# Designing a minibinder for the endoribonuclease YbeY

The target is the bacterial endoribonuclease YbeY: MEPRRPVEVVWERGDPAEFSVNLEELAARVLDGEGAPRARRLVIVVTDDEAVRALNREFLGIDEPTDVLSFPYEGAEEFPGTEELPWGEIFVALPTVERQAAEYGLPPAKELEHVVVHGILHLCGYDHTAGPEEEARMRAREEHYLGDLGPAHGHRTP

The starting minibinder is: GIEEFKKEINKMSAPEKYDKLKELLEMAKSSSGEEREELEEMIFIIAHIFGVEVKDGEAEPPKAYN

Computed backbone of the complex, before any changes:
């Protein structure tokens, strides 16, 4: 059995026991399957709508709610003394995920898992906004880790 | 110093680092000499970590995806 990947999940909102999920284990499976670097940690922050909307506005120029934002650390390896920086960070708006789950008729835990996988795949270089072929590739990887997601999940836009 | 700065940013989230970058850019606008040179080195480090360019005292936001 290979060493556990460094994944840190911070719950600023919600309770991991309530959701009956293991986001650390799920993230590790995705990172392994995508061949992501093993030395630096992935950070996943489960937080509220206001925090994520502010980040969406500031970083993408989109003043709209969104369920997840992913931040890669592309240049960190080039600077001595910054080896402790994560490989990437993901921010999840839990109330938005809960509303999406209700809209789709899914358990909140299933939608949360999908949102997390989606965010990790972005850090791995997938970009569903690059056209239908890229969207299909990204969807295929999501379904590889999670199984058939059904027709309820639509396209995500920036 | 720069080494202490690196230790500080290692503890920051990506949004906190971007806020720090904006703060440093504002401070540099009103600074000169050695103080400005140190601020510019800090700016270079954070901007490089995010892969963003700084032009005319302004920085692009770091890349983010949704």
């Amino acid at each position: 059995m290979e060493p556990r990947r460094p994944v840190e999940v911070v719950w600023e909102r919600g309770d991991p026991a309530e959701f009956s999920v293991n986001l650390e284990e799920l993230a590790a499976r995705v990172l392994d399957g995508e061949g992501a670097p093993r030395a630096r940690r992935l950070v996943i922050v489960v937080t509220d709508d206001e925090a994520v909307r502010a980040l969406n506005r500031e970083f993408l120029g989109i003043d709209e709610p969104t369920d997840v934002l992913s931040f890669p650390y592309e240049g960190a390896e080039e600077f001595p003394g910054t080896e402790e920086l994560p490989w990437g960070e993901i921010f999840v708006a839990l109330p938005t995920v809960e509303r999406q789950a209700a809209e789709y008729g899914l358990p909140p835990a299933k939608e949360l898992e999908h949102v997390v996988v989606h965010g990790i795949l972005h850090l791995c270089g997938y970009d569903h906004t690059a056209g239908p072929e890229e969207e299909a590739r990204m969807r295929a990887r999501e379904e590889h880790y999670l199984g058939d997601l059904g027709p309820a999940h639509g396209h995500r836009t920036p | 110093g720069i080494e202490e700065f690196k230790k500080e940013i290692n503890k920051m989230s990506a949004p906190e680092k971007y806020d720090k970058l904006k703060e440093l850019l504002e401070m540099a606008k009103s600074s000169s000499g050695e103080e400005r040179e140190e601020l510019e080195e800090m700016i270079f480090i954070i901007a490089h970590i995010f892969g963003v360019e700084v032009k005319d005292g302004e920085a692009e936001p770091p890349k983010a995806y949704n």

All structures and binding outcomes here are computed predictions, and none comes from an experiment.

## The binder's C-terminal loop

We begin with Pro61Leu, and the predicted verdict on binding is neutral. The binder's Pro61 rests against the target's Phe59, and leucine does the same, so either nonpolar side chain seems adequate. The starting design remains the incumbent, the best design so far and the one each new mutation is made on.

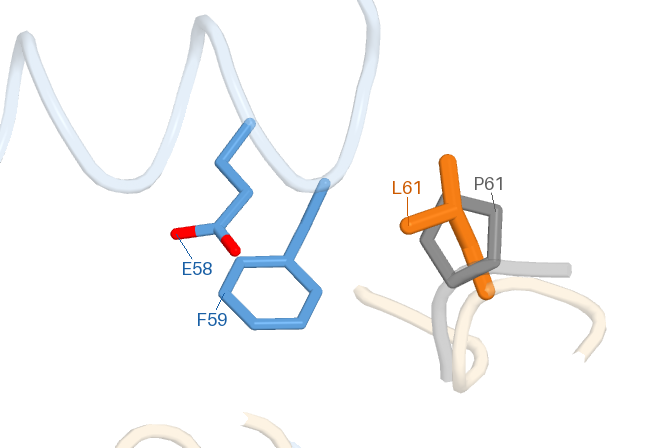
Pro61Leu beside the target's Glu58 and Phe59, with the old side chain in gray, the new one in orange and target residues in blue. The close-ups each come from a single predicted structure, whose polar contacts are dashed; the text goes by what most predictions agree on, which may be fewer bonds.

Ala64Ser, in the same loop, behaves as a poorer binder in the prediction and is dropped. Alanine's methyl group sits against the target's Leu60 and Phe71, while the serine variant cannot be placed reliably on the target. A hydroxyl is probably unwelcome among such greasy neighbors.

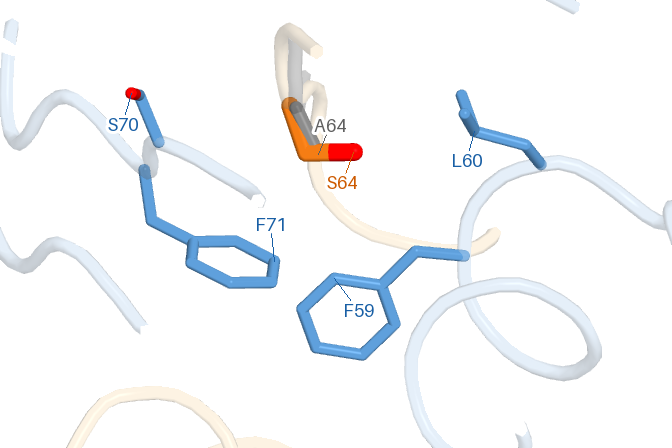
Ala64Ser with the target's Phe59, Leu60, Ser70 and Phe71.

## Helices 1 and 2

With Asn10Arg, the interface is predicted to bind no differently. Asn10, on the binder's helix 1, hydrogen-bonds to the backbone of the target's Gly81 and touches Thr82 and Glu84. Arginine keeps the hydrogen bond, loses Thr82 and adds a salt bridge to Glu84. Ion pairs on a protein's surface often yield little, and the incumbent stays.

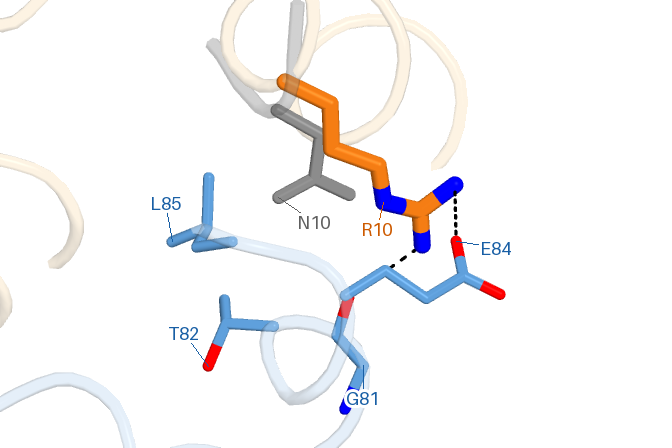
Asn10Arg with the target's Gly81, Thr82, Glu84 and Leu85.

When Lys22Arg is made in helix 2, predicted affinity is preserved. Both side chains are positive and form a salt bridge with the target's Glu58, so this is a like-for-like exchange. Lysine stays.

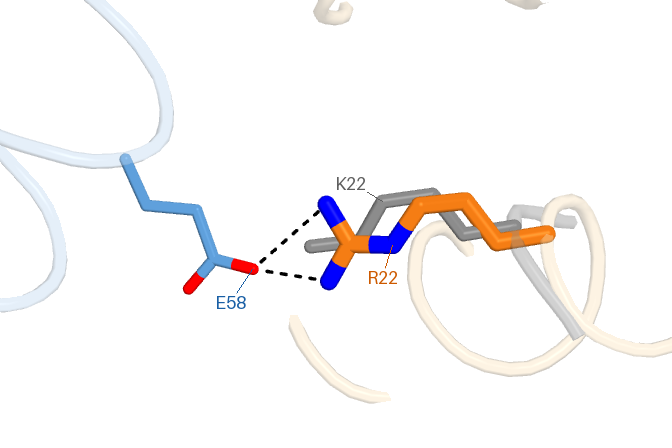
Lys22Arg and the target's Glu58.

For Lys22His, the computed verdict is again neutral. Histidine, shorter and mostly uncharged, gives up the salt bridge and finds no lasting partner on the target. That suggests the pairing with Glu58 contributes little. The incumbent is unchanged.

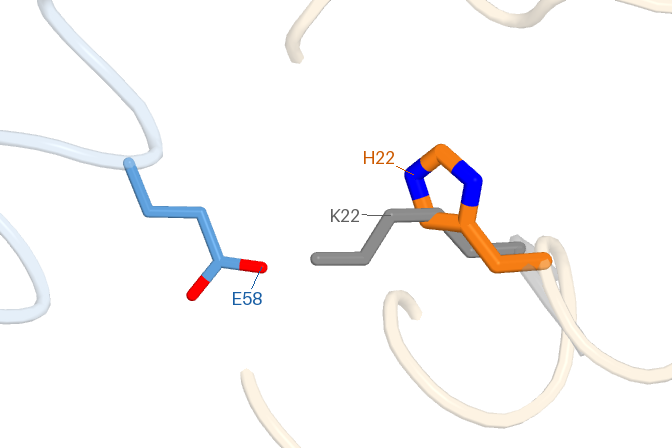
Lys22His and the target's Glu58.

## The C-terminal loop and helix 3

Ala64Lys comes out as a weaker predicted binder and is discarded. In place of alanine's contacts with the target's Leu60 and Phe71, the model offers no dependable binding arrangement. As with serine, polarity may be to blame, though lysine's length could also matter.

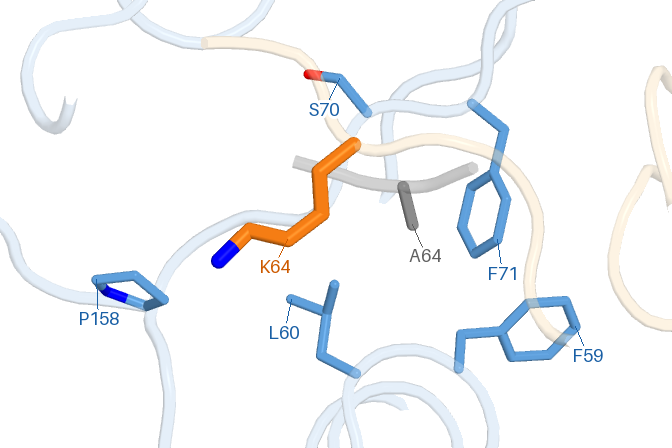
Ala64Lys laid onto the earlier design's pose, with the target's Phe59, Leu60, Ser70, Phe71 and Pro158.

The His48Phe variant is expected to bind about as well as the incumbent. His48, on the binder's helix 3, lies against the target's Gly75, Glu78 and Phe79 and hydrogen-bonds to Glu78. Phenylalanine covers the same residues without that bond, so a flat ring appears to be enough. Histidine is retained.

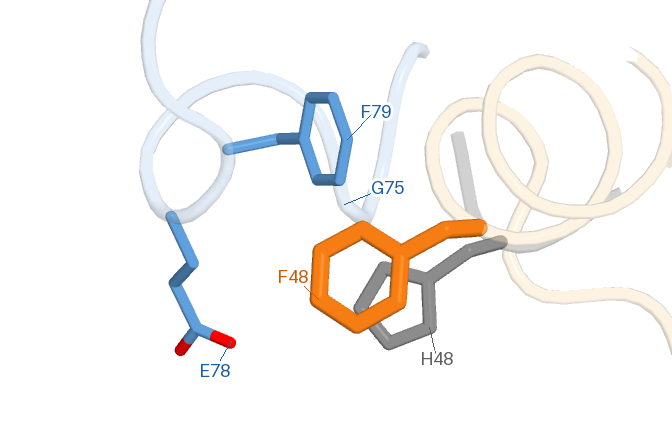
His48Phe with the target's Gly75, Glu78 and Phe79.

With Ala64Ile, modelled affinity holds steady. Isoleucine keeps alanine's contacts with the target's Leu60 and Phe71 and reaches Phe59 and Leu69 too, while the binder's Asn66 loses touch with Leu69. Since a larger hydrocarbon fits, serine and lysine probably suffer from their polarity. The added bulk brings no advantage, so alanine stays.

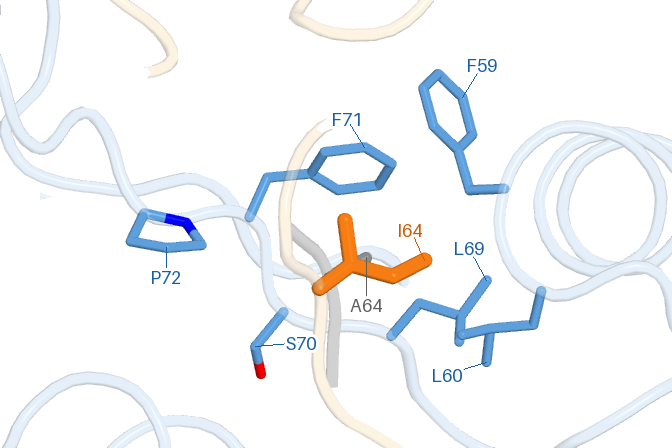
Ala64Ile with the target's Phe59, Leu60, Leu69, Ser70, Phe71 and Pro72.

## The start of helix 2

For Ser13Thr, the predicted verdict is favorable. Ser13, in the binder's loop just before helix 2, only grazes the target's Tyr73, Glu89 and Phe91. Threonine settles against Phe91, and its extra methyl group plausibly supplies nonpolar surface for that ring while the hydroxyl is preserved. This variant becomes the incumbent.

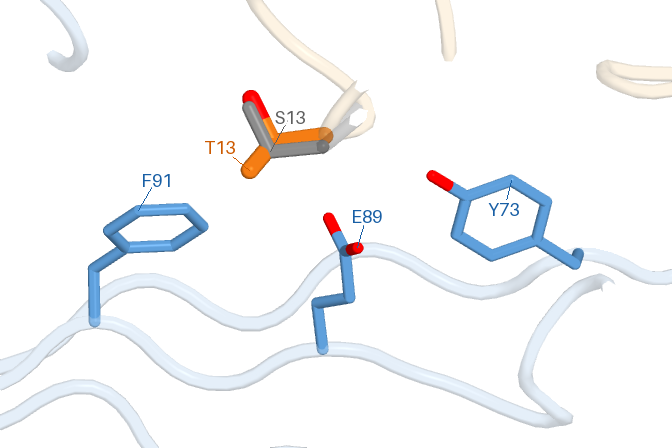
Ser13Thr with the target's Tyr73, Glu89 and Phe91.

Pro15Leu behaves as a compromised binder in the model and is set aside. The binder's proline nestles among the target's Leu55, Phe59 and Phe91, whereas the leucine variant has no trustworthy placement. Being hydrophobic seems insufficient here. Proline's compact ring may both fit the patch and steady the first turn of the helix.

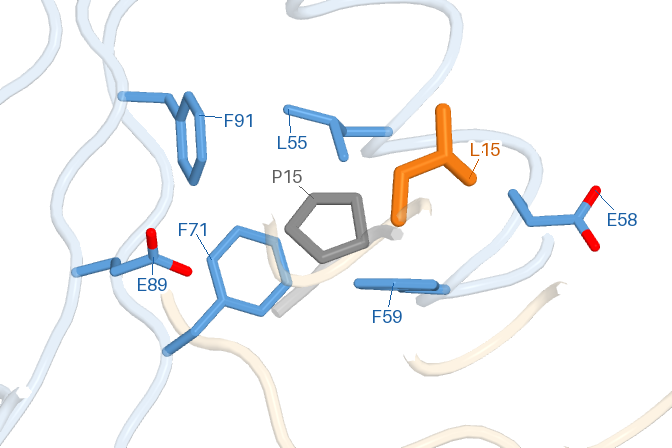
Pro15Leu with the target's Leu55, Glu58, Phe59, Phe71, Glu89 and Phe91.

## Facing the target's long loop

With Phe44Glu, the interface is predicted to bind much as before. Phe44, on the binder's helix 3, meets the target's Phe79, and glutamate makes no stable contact in its place. Elsewhere, the binder's Lys6 picks up Phe79 and its Phe50 picks up the target's Tyr73. Either the aromatic pairing matters little or these shifts offset its loss. The incumbent stands.

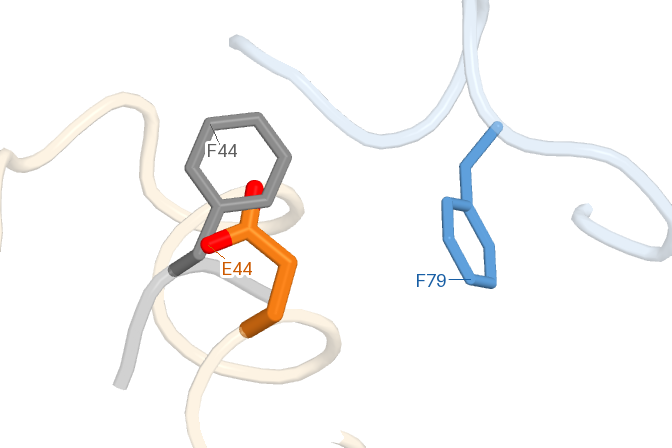
Phe44Glu and the target's Phe79.

When Lys17Phe is made in helix 2, predicted affinity slips. Lysine both lies along the target's Tyr73 and hydrogen-bonds to it. Phenylalanine touches Tyr73 and Leu85 but cannot make that bond, and the binder's Thr13 and Ile49 lose their contacts with the target's Phe91 and Tyr73, respectively. The missing bond and the disturbed neighbors could both contribute, and lysine is kept.

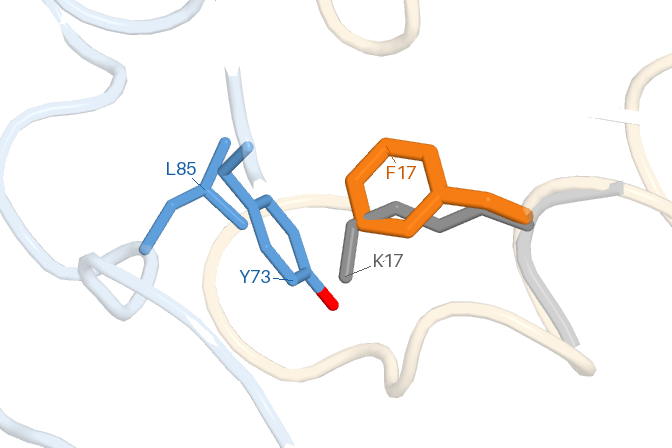
Lys17Phe with the target's Tyr73 and Leu85.

For Ile49Ser, the computed verdict is strongly favorable. Ile49, on helix 3, contacts the target's Tyr73, Ala76 and Leu85 and makes a backbone hydrogen bond with Gly75. Serine keeps only Leu85. Meanwhile, the binder's Ile9 and Asn10 gain contact with the target's Thr82, and Asn10's backbone bonds to the target's Arg41.

These contacts do not readily explain so large a gain. One possibility is that a smaller, polar side chain lets the binder and the target's loop settle together more comfortably. The new incumbent carries Ser13Thr and Ile49Ser.

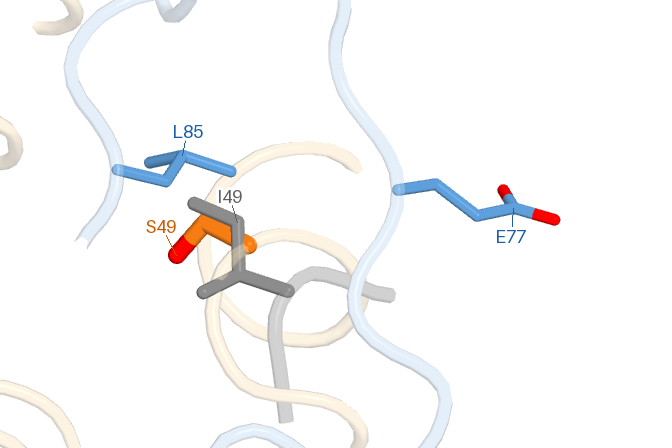
Ile49Ser, with the old binder laid onto the new pose, beside the target's Glu77 and Leu85.

Asn10Arg, tried on this new background, is predicted to be equivalent to the incumbent. Arginine keeps asparagine's hydrogen bonds to the target's Arg41 and Gly81 and its contact with Thr82, but loses Glu84 and forms no salt bridge this time. With or without that bridge, arginine appears to offer no benefit, and asparagine stays.

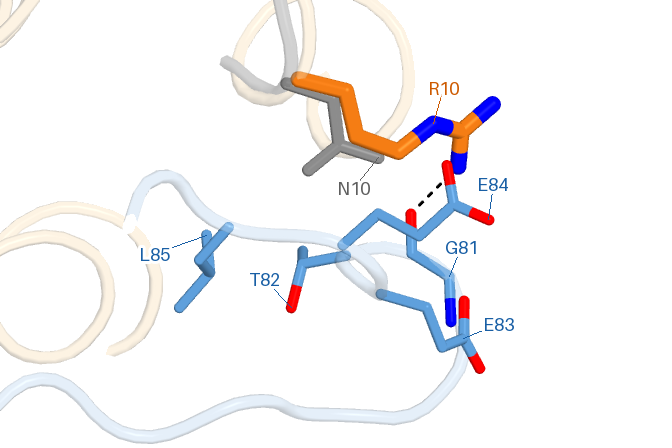
Asn10Arg with the target's Gly81, Thr82, Glu83, Glu84 and Leu85.

## Along helix 2

With Ala14Leu, the interface is predicted to bind better. Both residues touch the target's Phe71 and Tyr73 and use their backbone to hydrogen-bond with Tyr73 and Glu89. The partners are unchanged, so the gain may come from leucine covering the aromatic rings more fully. It comes despite a few losses elsewhere, including the contact between the binder's Ser49 and the target's Leu85. Ala14Leu joins the incumbent.

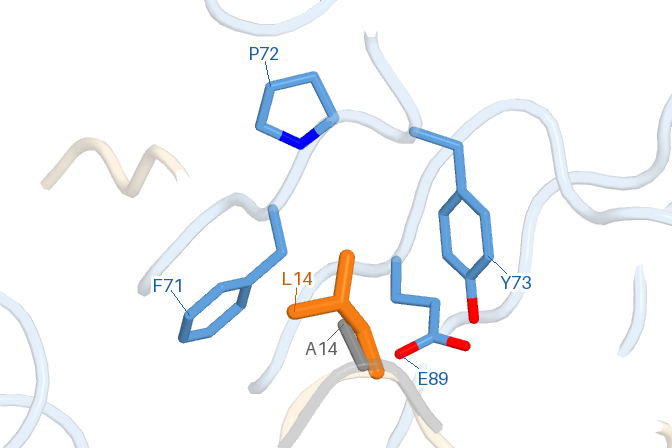
Ala14Leu with the target's Phe71, Pro72, Tyr73 and Glu89.

When Asp19Asn is made, expected affinity is maintained. The binder's Asp19 puts a negative charge near the target's negative Glu58, and neutral asparagine merely brushes that residue. Removing the repulsion brings no clear gain, perhaps because water already screens it. The mutation is not carried forward.

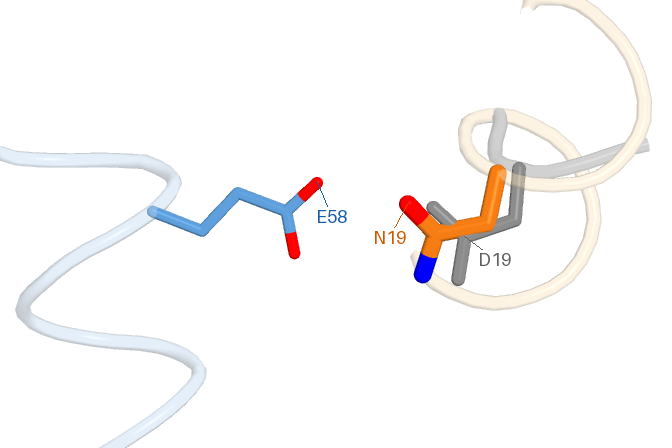
Asp19Asn and the target's Glu58.

For Pro15Val, the predicted verdict is strongly unfavorable. In the incumbent, proline touches the target's Leu55, Phe59, Phe71 and Phe91. Valine holds only Leu55 and Phe59, and the binder's Thr13 also comes away from Phe91. Together with the leucine result, this suggests that proline's shape and rigidity are what suit the site. Proline stays.

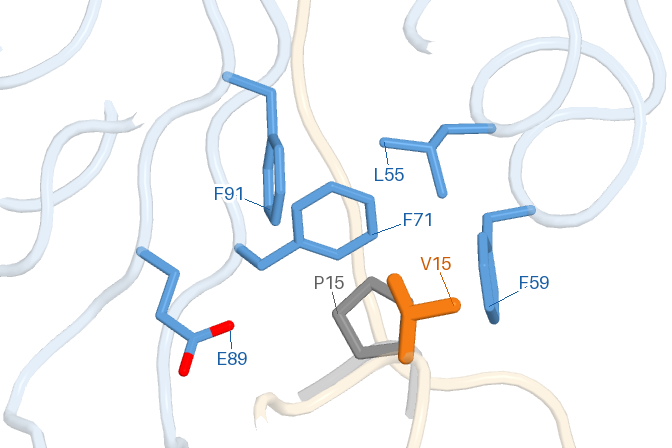
Pro15Val with the target's Leu55, Phe59, Phe71, Glu89 and Phe91.

## What YbeY wants from a binder

The best design overall combines Ser13Thr, Ala14Leu and Ile49Ser. It is predicted to bind far better than the starting design, and its interface is modelled with confidence.

Its sequence is: GIEEFKKEINKMTLPEKYDKLKELLEMAKSSSGEEREELEEMIFIIAHSFGVEVKDGEAEPPKAYN

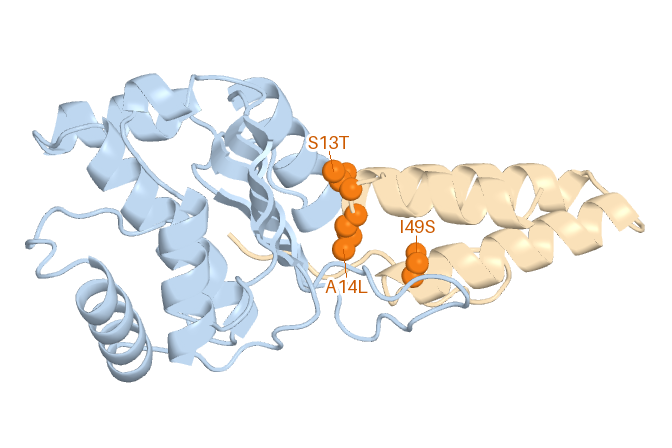
The whole final complex, with the target in pale blue, the binder in pale orange and the side chains that differ from the start as orange spheres.

The predictions favor a close fit between the start of the binder's helix 2 and the target's nonpolar and aromatic surface. That means threonine at binder position 13 against Phe91, leucine at 14 against Phe71 and Tyr73, and proline at 15 among Leu55, Phe59, Phe71 and Phe91. At 17, they favor lysine, which can hydrogen-bond to Tyr73.

The binder's C-terminal loop appears to provide another anchor. Position 64 calls for a nonpolar side chain against the target's Leu60 and Phe71, and alanine is enough. The binder's Tyr65 and Asn66 also hold contacts, including with the target's His122, but were never varied. At binder position 49, near the target's long loop, small polar serine is strongly preferred to isoleucine, although it keeps no steady target contact in the final model.

The choices the predictions disfavor are leucine or valine at binder position 15, phenylalanine at 17, and serine or lysine at 64. Adjusting charges near the target's Glu58 or Glu84 makes little predicted difference, as do the substitutions tried at binder positions 44, 48 and 61.